Student: The target is a carrier domain-containing protein from Corynebacterium, possibly just one domain of it, and the binder is an 86-residue minibinder.

Target sequence: MISPELASIIEEASGLEAEALTPDAKLRELGITSLSMIEIAVRAEDAFGVRLYDDVVYNLQTVGDLAAHIEAETDSPDGA

Starting design: PTRADRYIIELIDFIDYLINDEGIDSPDLYELKNLLQRALQEDSTITKLRYAVKFANYLDSQYNNPIPRRVGREAQRDLDEEERAQ

Folding the sequences together gives this model.
Amino acid sequence: MISPELASIIEEASGLEAEALTPDAKLRELGITSLSMIEIAVRAEDAFGVRLYDDVVYNLQTVGDLAAHIEAETDSPDGA
Amino acid sequence: PTRADRYIIELIDFIDYLINDEGIDSPDLYELKNLLQRALQEDSTITKLRYAVKFANYLDSQYNNPIPRRVGREAQRDLDEEERAQ
């Protein structure tokens, strides 16, 4: 399951419908271009407060991989 | 304009150079130019620097050119400084 916020980011950058954005969906099979991936990465960094480096961005294969990476980067407990 | 604006403008100018002087008429370049022009409208310096870094690295990867390579390095340095200033 991907968050509605991430789904909106991907939809706006790619023109895909949110229903196509299943965790198993492969980014390149969805037709997401390198430029769209860059726009997605910037918007996700802004929205979730994470850093998505190019080597990570270009190695992600599925929508679920992207969502999991963002969750891992933002999954800090209440911390100082 | 800010340093972030300057980086973005340099990338736009580089794209114009590719199109006008090298005669490269690729749809990617027009799409990228449009995305960079939209990036200039961002209110956040950090957001502008994120765009500058990623699009500069894209242009360097496609054209192996010192202009976007330099811009990418400088923008990354500035982005790191902005994040450390927290």

How does the binder sit?

Tutor: The structures here are computed, and each verdict on binding is likewise a prediction from a modeled interface, not a measurement. The binder's third helix supplies most of the contacts, lying across the target's hydrophobic Leu35, Ile38 and Val42 and reaching its acidic Glu45, Asp46 and Asp54. The second helix meets target Leu35 and Glu39, and the fourth meets target Arg51. This design is our first baseline.

Student: Binder Arg50 packs against target Val42 and Glu45 and forms salt bridges with Glu45 and Asp46. What does R50V do?

Tutor: It is expected to hurt. Valine only grazes Val42 and Glu45, both salt bridges go, and binder Thr47 loses its hydrogen bond to Asp46. A short, neutral side chain probably cannot serve this acidic patch.

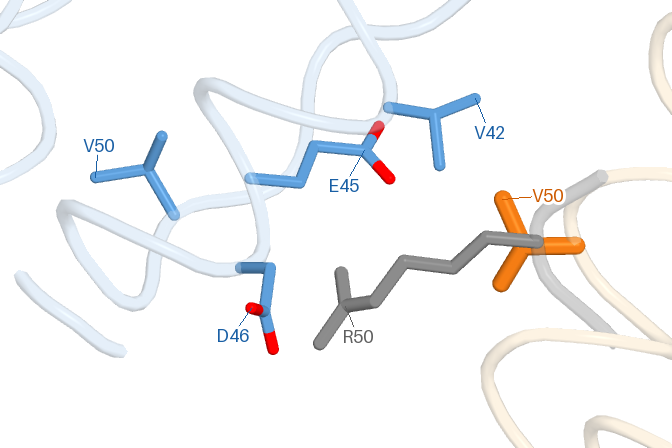
R50V beside target Val42, Glu45 and Asp46, with the old side chain in gray, the new one in orange and target residues in blue. These views use one predicted model apiece and draw its polar contacts as dashes; the text follows the consensus of the predictions, so the two can differ.

Student: Binder Lys54 lies against target Ile38, Ala41 and Val42, pairs with Glu45 and Asp54, and hydrogen-bonds to the Leu52 backbone. What about K54Y?

Tutor: Predicted affinity falls sharply, and the mutant has no reliable placement on the target. Lysine offers a slim hydrocarbon stem and a charged tip, and a bulky, neutral tyrosine likely fits poorly among those partners.

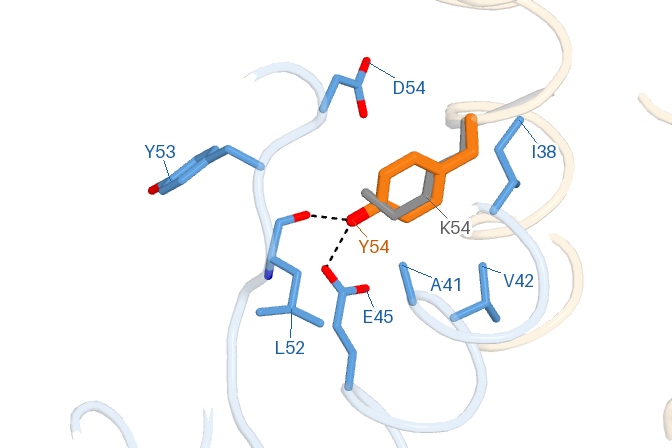
K54Y with target Ile38, Val42, Glu45, Leu52 and Asp54.

Student: Binder Tyr51 rests on target Val42, and Phe55 on target Ile38. How does Y51V/F55L fare?

Tutor: It scores far below the baseline, with a binding position too uncertain to read contacts from. Removing two rings may leave the hydrophobic surface poorly covered, but this mutant cannot assign the blame to either edit.

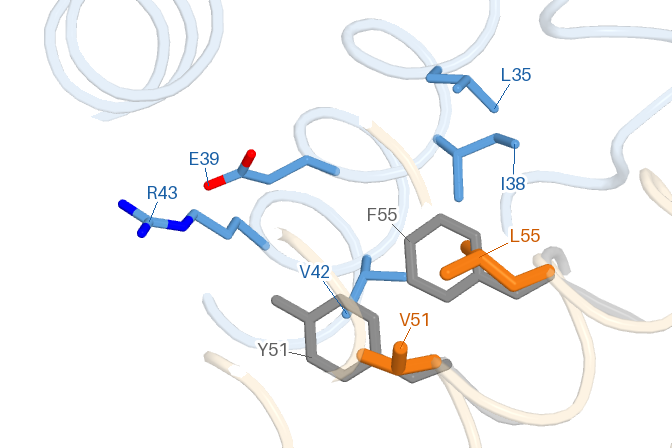
Y51V/F55L with target Ile38, Glu39 and Val42.

Student: E31K reverses the charge of a binder residue that touches target Leu35. What happens?

Tutor: That brings a predicted loss. Lys31 keeps the Leu35 contact, pairs with target Glu39 and hydrogen-bonds to the target's Ala13 backbone. Other contacts form too, but binder Arg50 comes off Val42 and Lys54 off Ala41. Perhaps the shifted fit costs more than the additions repay.

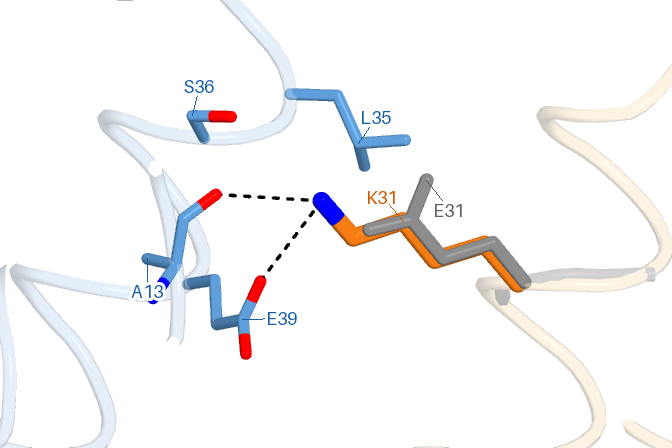
E31K with target Ala13, Leu35 and Glu39, the old binder laid onto the new pose.

Student: Binder Thr47 both packs against and hydrogen-bonds to target Asp46. What of T47S?

Tutor: The mutant scores below the baseline. Serine keeps the hydrogen bond but loses the packing, which suggests that threonine's methyl group contributes.

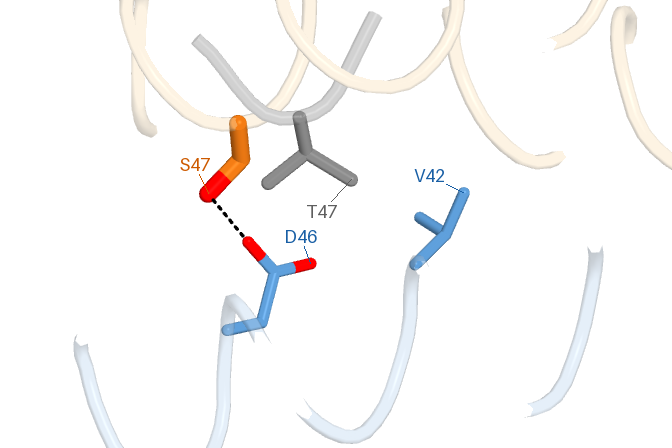
T47S with target Val42 and Asp46.

Student: Binder Phe55 contacts target Ile38, while binder Tyr58 contacts target Leu35 and Ile38. What comes of F55L/Y58L?

Tutor: A predicted gain, making this the new baseline. Both leucines sit against Ile38, although binder positions 31 and 58 lose their packing on target Leu35. Leucines may fit around Ile38 more comfortably, but the credit belongs to the pair. Since F55L is acceptable here, suspicion for the earlier loss shifts toward Y51V or that combination.

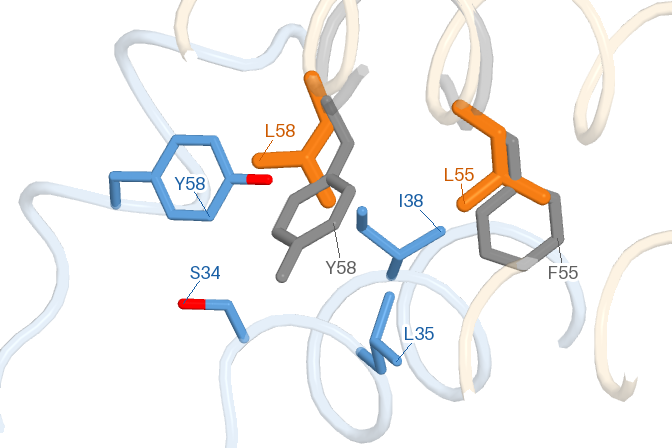
F55L/Y58L with target Leu35 and Ile38.

Student: Binder Leu32 leans on target Leu35. How does L32A compare?

Tutor: It scores level with the baseline and is not kept. Alanine still touches target Leu35, and binder Leu58 now reaches it too, possibly making up for the smaller side chain.

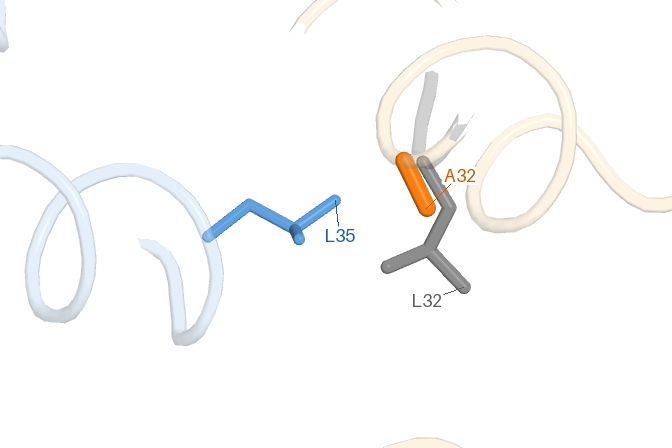
L32A with target Leu35.

Student: The binder's own Leu35 touches the target's Leu35, and binder Leu58 touches Ile38. What does L35M/L58F give?

Tutor: Predicted affinity hardly moves, so the baseline stands. Met35 lies against target Ile38 and Glu39, Phe58 covers target Leu35 and Ile38, and binder Tyr51 gains a hydrogen bond to Glu39. This patch seems to accept several hydrophobic arrangements without rewarding extra contacts.

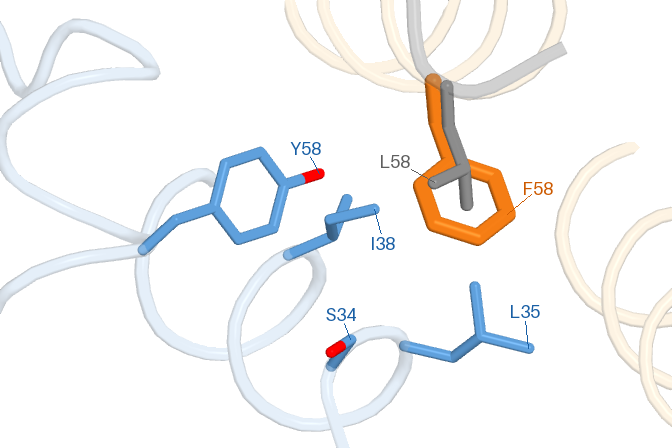
L58F with target Leu35 and Ile38.

Student: Binder Tyr51 now rests on target Glu39 and Val42, and Lys54 still has its packing, salt bridges and backbone hydrogen bond. What about Y51F/K54H?

Tutor: No real change is predicted, and neither edit is kept. Phe51 holds both contacts and adds target Arg43, so the hydroxyl looks dispensable. His54 touches Ile38 and hydrogen-bonds to target Glu45 and Asp54. Histidine is smaller than tyrosine and may satisfy those acids without crowding them, though the two edits could also offset each other.

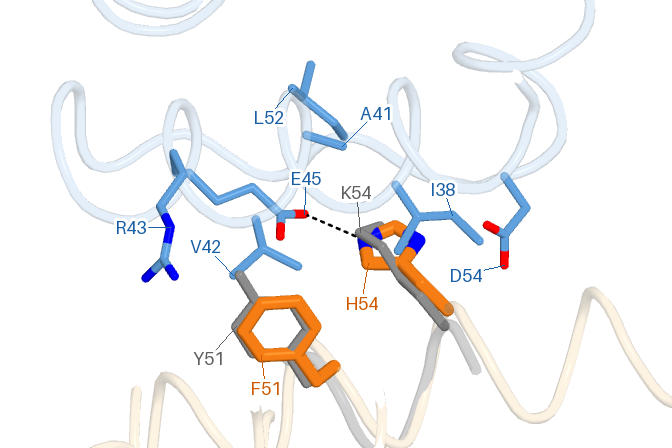
Y51F/K54H with target Ile38, Val42, Arg43, Glu45 and Asp54.

Student: Binder Arg38 pairs with target Glu39, close to the like-charged Arg43, and binder Asp80 pairs with target Arg51. What is the outlook for R38K/D80P?

Tutor: Together they are expected to hurt. Lys38 keeps the salt bridge and the proximity to Arg43, while Pro80 has no lasting target contact. Proline may disturb the fourth helix, or lysine may be a poorer partner for Glu39; the effects are not separated.

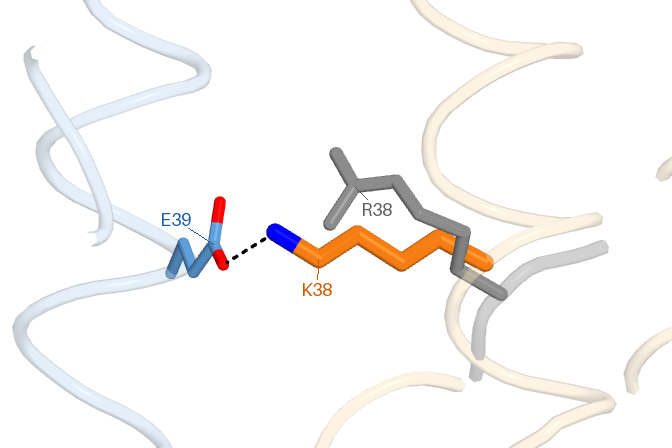
R38K with target Glu39.

Student: Binder Glu22, in the first helix, has no persistent contact with the target. What does E22R do?

Tutor: Predicted affinity stays about where it is. Arginine finds no partner either, probably because the site is too distant, and the edit is left behind.

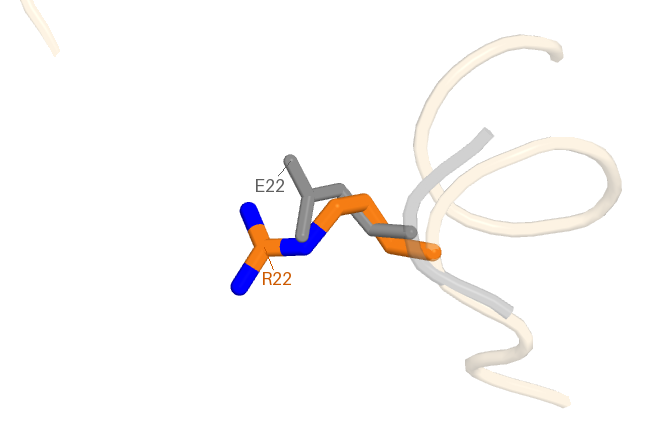
E22R, with no target residue near enough to draw.

Student: R50K/D80E changes the binder arginine that contacts target Val42, Glu45 and Asp46, and the aspartate paired with target Arg51. How does it score?

Tutor: About even with the baseline, which stays. Lys50 reproduces the packing and both salt bridges, so length and positive charge appear to be what that position needs. Glu80 loses its hold on Arg51, suggesting that this lost bridge alone does not explain the R38K/D80P result.

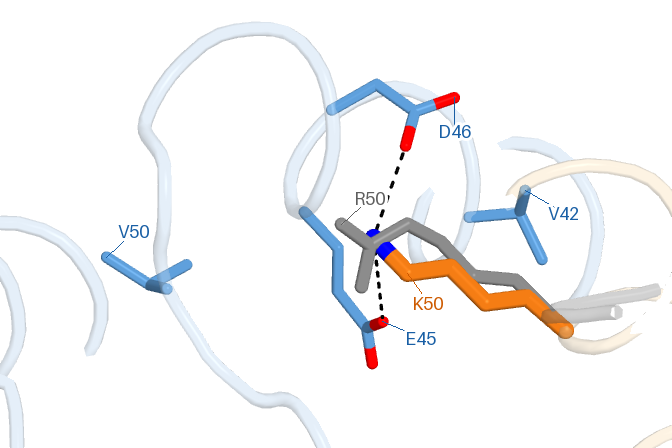
R50K with target Val42, Glu45 and Asp46.

Student: Binder Asp13, also in the first helix, makes no steady target contact. What about D13N?

Tutor: It is expected neither to help nor to hurt, and is not adopted. Asparagine also stays off the target, so the missing charge presumably matters little.

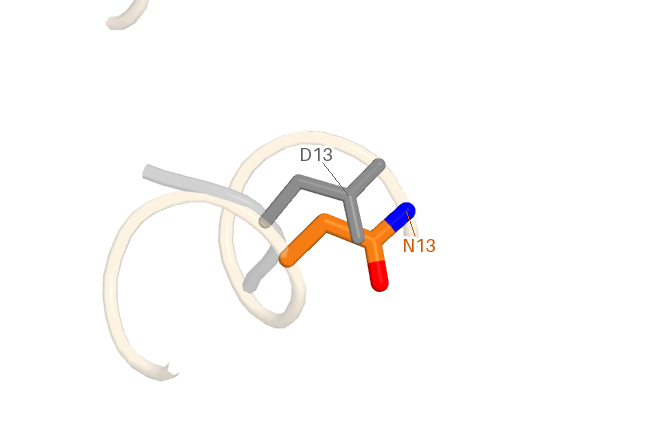
D13N, with no target residue within drawing range.

Student: Binder Glu83 forms a salt bridge with target Arg51. What happens with E83L?

Tutor: Predicted affinity rises, and this mutant becomes the baseline. Leu83 packs against Arg51, whose side chain has a hydrocarbon stretch beneath the charge. Covering it may be worth more than a salt bridge competing with water, especially as binder Asp80 still supplies an opposite charge.

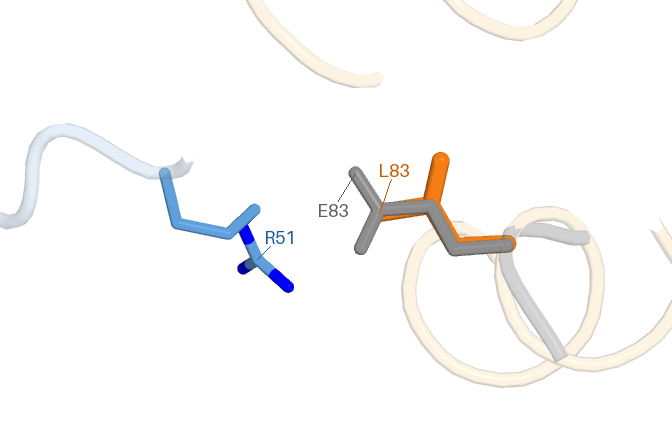
E83L with target Arg51.

Student: With Leu83 in place, binder Asp13 still has no target partner. How does D13N do on this baseline?

Tutor: The two score much the same. Asn13 again makes no stable contact, consistent with a site outside the interface, and Asp13 stays.

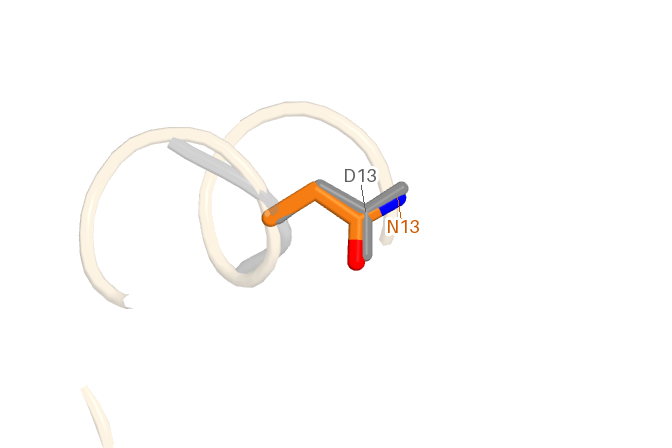
D13N, with no target residue close enough to show.

Student: Binder Leu79 only brushes target Arg51. What does L79F bring?

Tutor: A predicted loss. The ring does pack on Arg51, but binder Arg50 loses its bridge to Asp46, and Lys54 gives up Ala41 and Glu45 while gaining a bridge to target Asp54. The added bulk may nudge the third helix out of its preferred position.

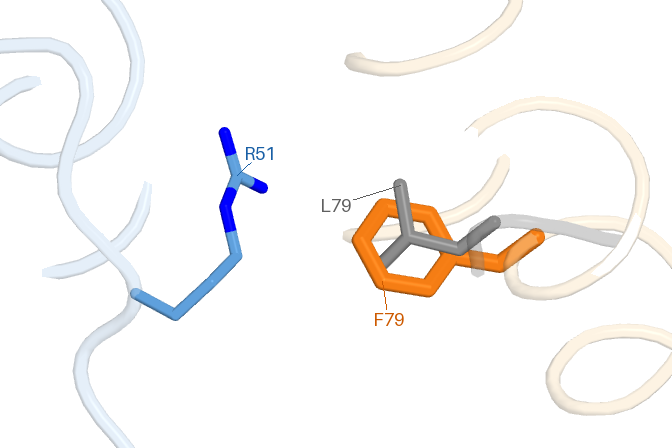
L79F with target Arg51.

Student: Binder Ile15 has no regular target contact, and binder Leu58 sits on Ile38. What of I15V/L58Y?

Tutor: The prediction is essentially unchanged, so neither is kept. Val15 stays off the target, while the restored tyrosine touches target Leu35 and Ile38. Position 58 seems tolerant, hinting that Leu55 matters more in the F55L/Y58L gain, though no mutant isolates it.

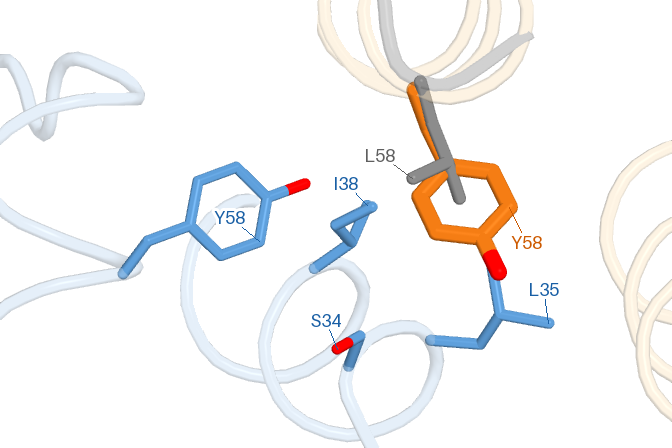
L58Y with target Leu35 and Ile38.

Student: Binder Glu31 now just skims target Leu35. What does E31K do in this setting?

Tutor: It scores on a par with the baseline and is not retained. Lysine likewise skims Leu35, without the rearrangement seen in the starting design. The earlier penalty therefore seems to depend on the surrounding interface.

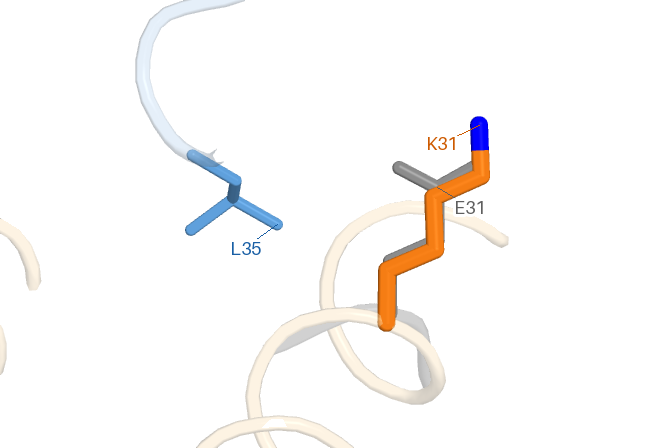
E31K with target Leu35.

Student: Binder Leu83 packs against target Arg51. How about L83Y?

Tutor: Predicted affinity falls. Tyrosine also packs there, but binder Asp80 loses its bridge to Arg51, and Lys54 trades target Glu45 for Asp54. As at position 79, a ring may be too bulky to leave the neighboring charge pairs intact.

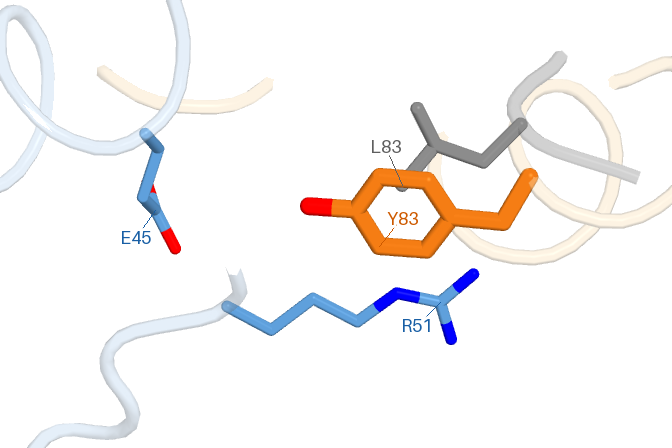
L83Y with target Glu45 and Arg51.

Student: Which design comes out best overall?

Tutor: The one carrying F55L/Y58L/E83L. It scores far above the starting design, and its interface is modeled with confidence.

Final design: PTRADRYIIELIDFIDYLINDEGIDSPDLYELKNLLQRALQEDSTITKLRYAVKLANLLDSQYNNPIPRRVGREAQRDLDEELRAQ

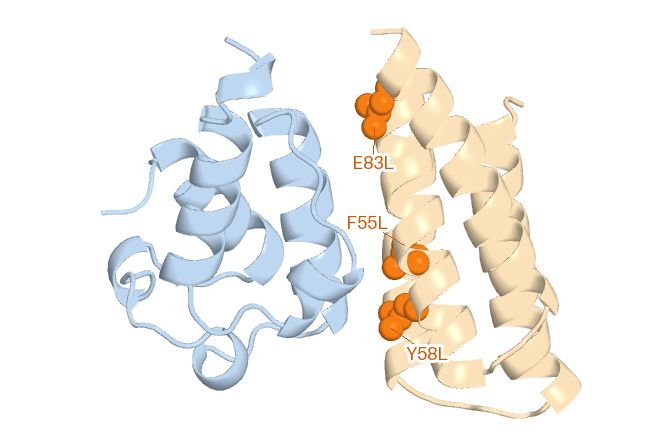
The whole final complex, with the target in pale blue, the binder in pale orange and side chains that differ from the start as orange spheres.

Student: So what does this target want from a binder?

Tutor: The predictions favor a helix that covers the target's Ile38 and Val42 while supplying partners for its acids. Binder position 50 wants a long cation, arginine or lysine, for Glu45 and Asp46. Position 54 suits lysine, with histidine tolerated alongside Phe51. Threonine is preferred to serine at 47, an aromatic ring appears useful at 51, and leucine works at 55, with leucine or a ring at 58.

Around that core, binder Arg38 pairs with target Glu39 and binder Asn57 hydrogen-bonds to target Asp54. The target's Arg51 is best served by leucine at binder position 83, with Asp80 nearby.

The predictions argue against valine at 50, tyrosine at 54, phenylalanine at 79 and tyrosine at 83, and against the pairs Y51V/F55L and R38K/D80P. The first-helix edits make little difference, and a new contact at the rim tends not to pay when it unsettles those of the third helix.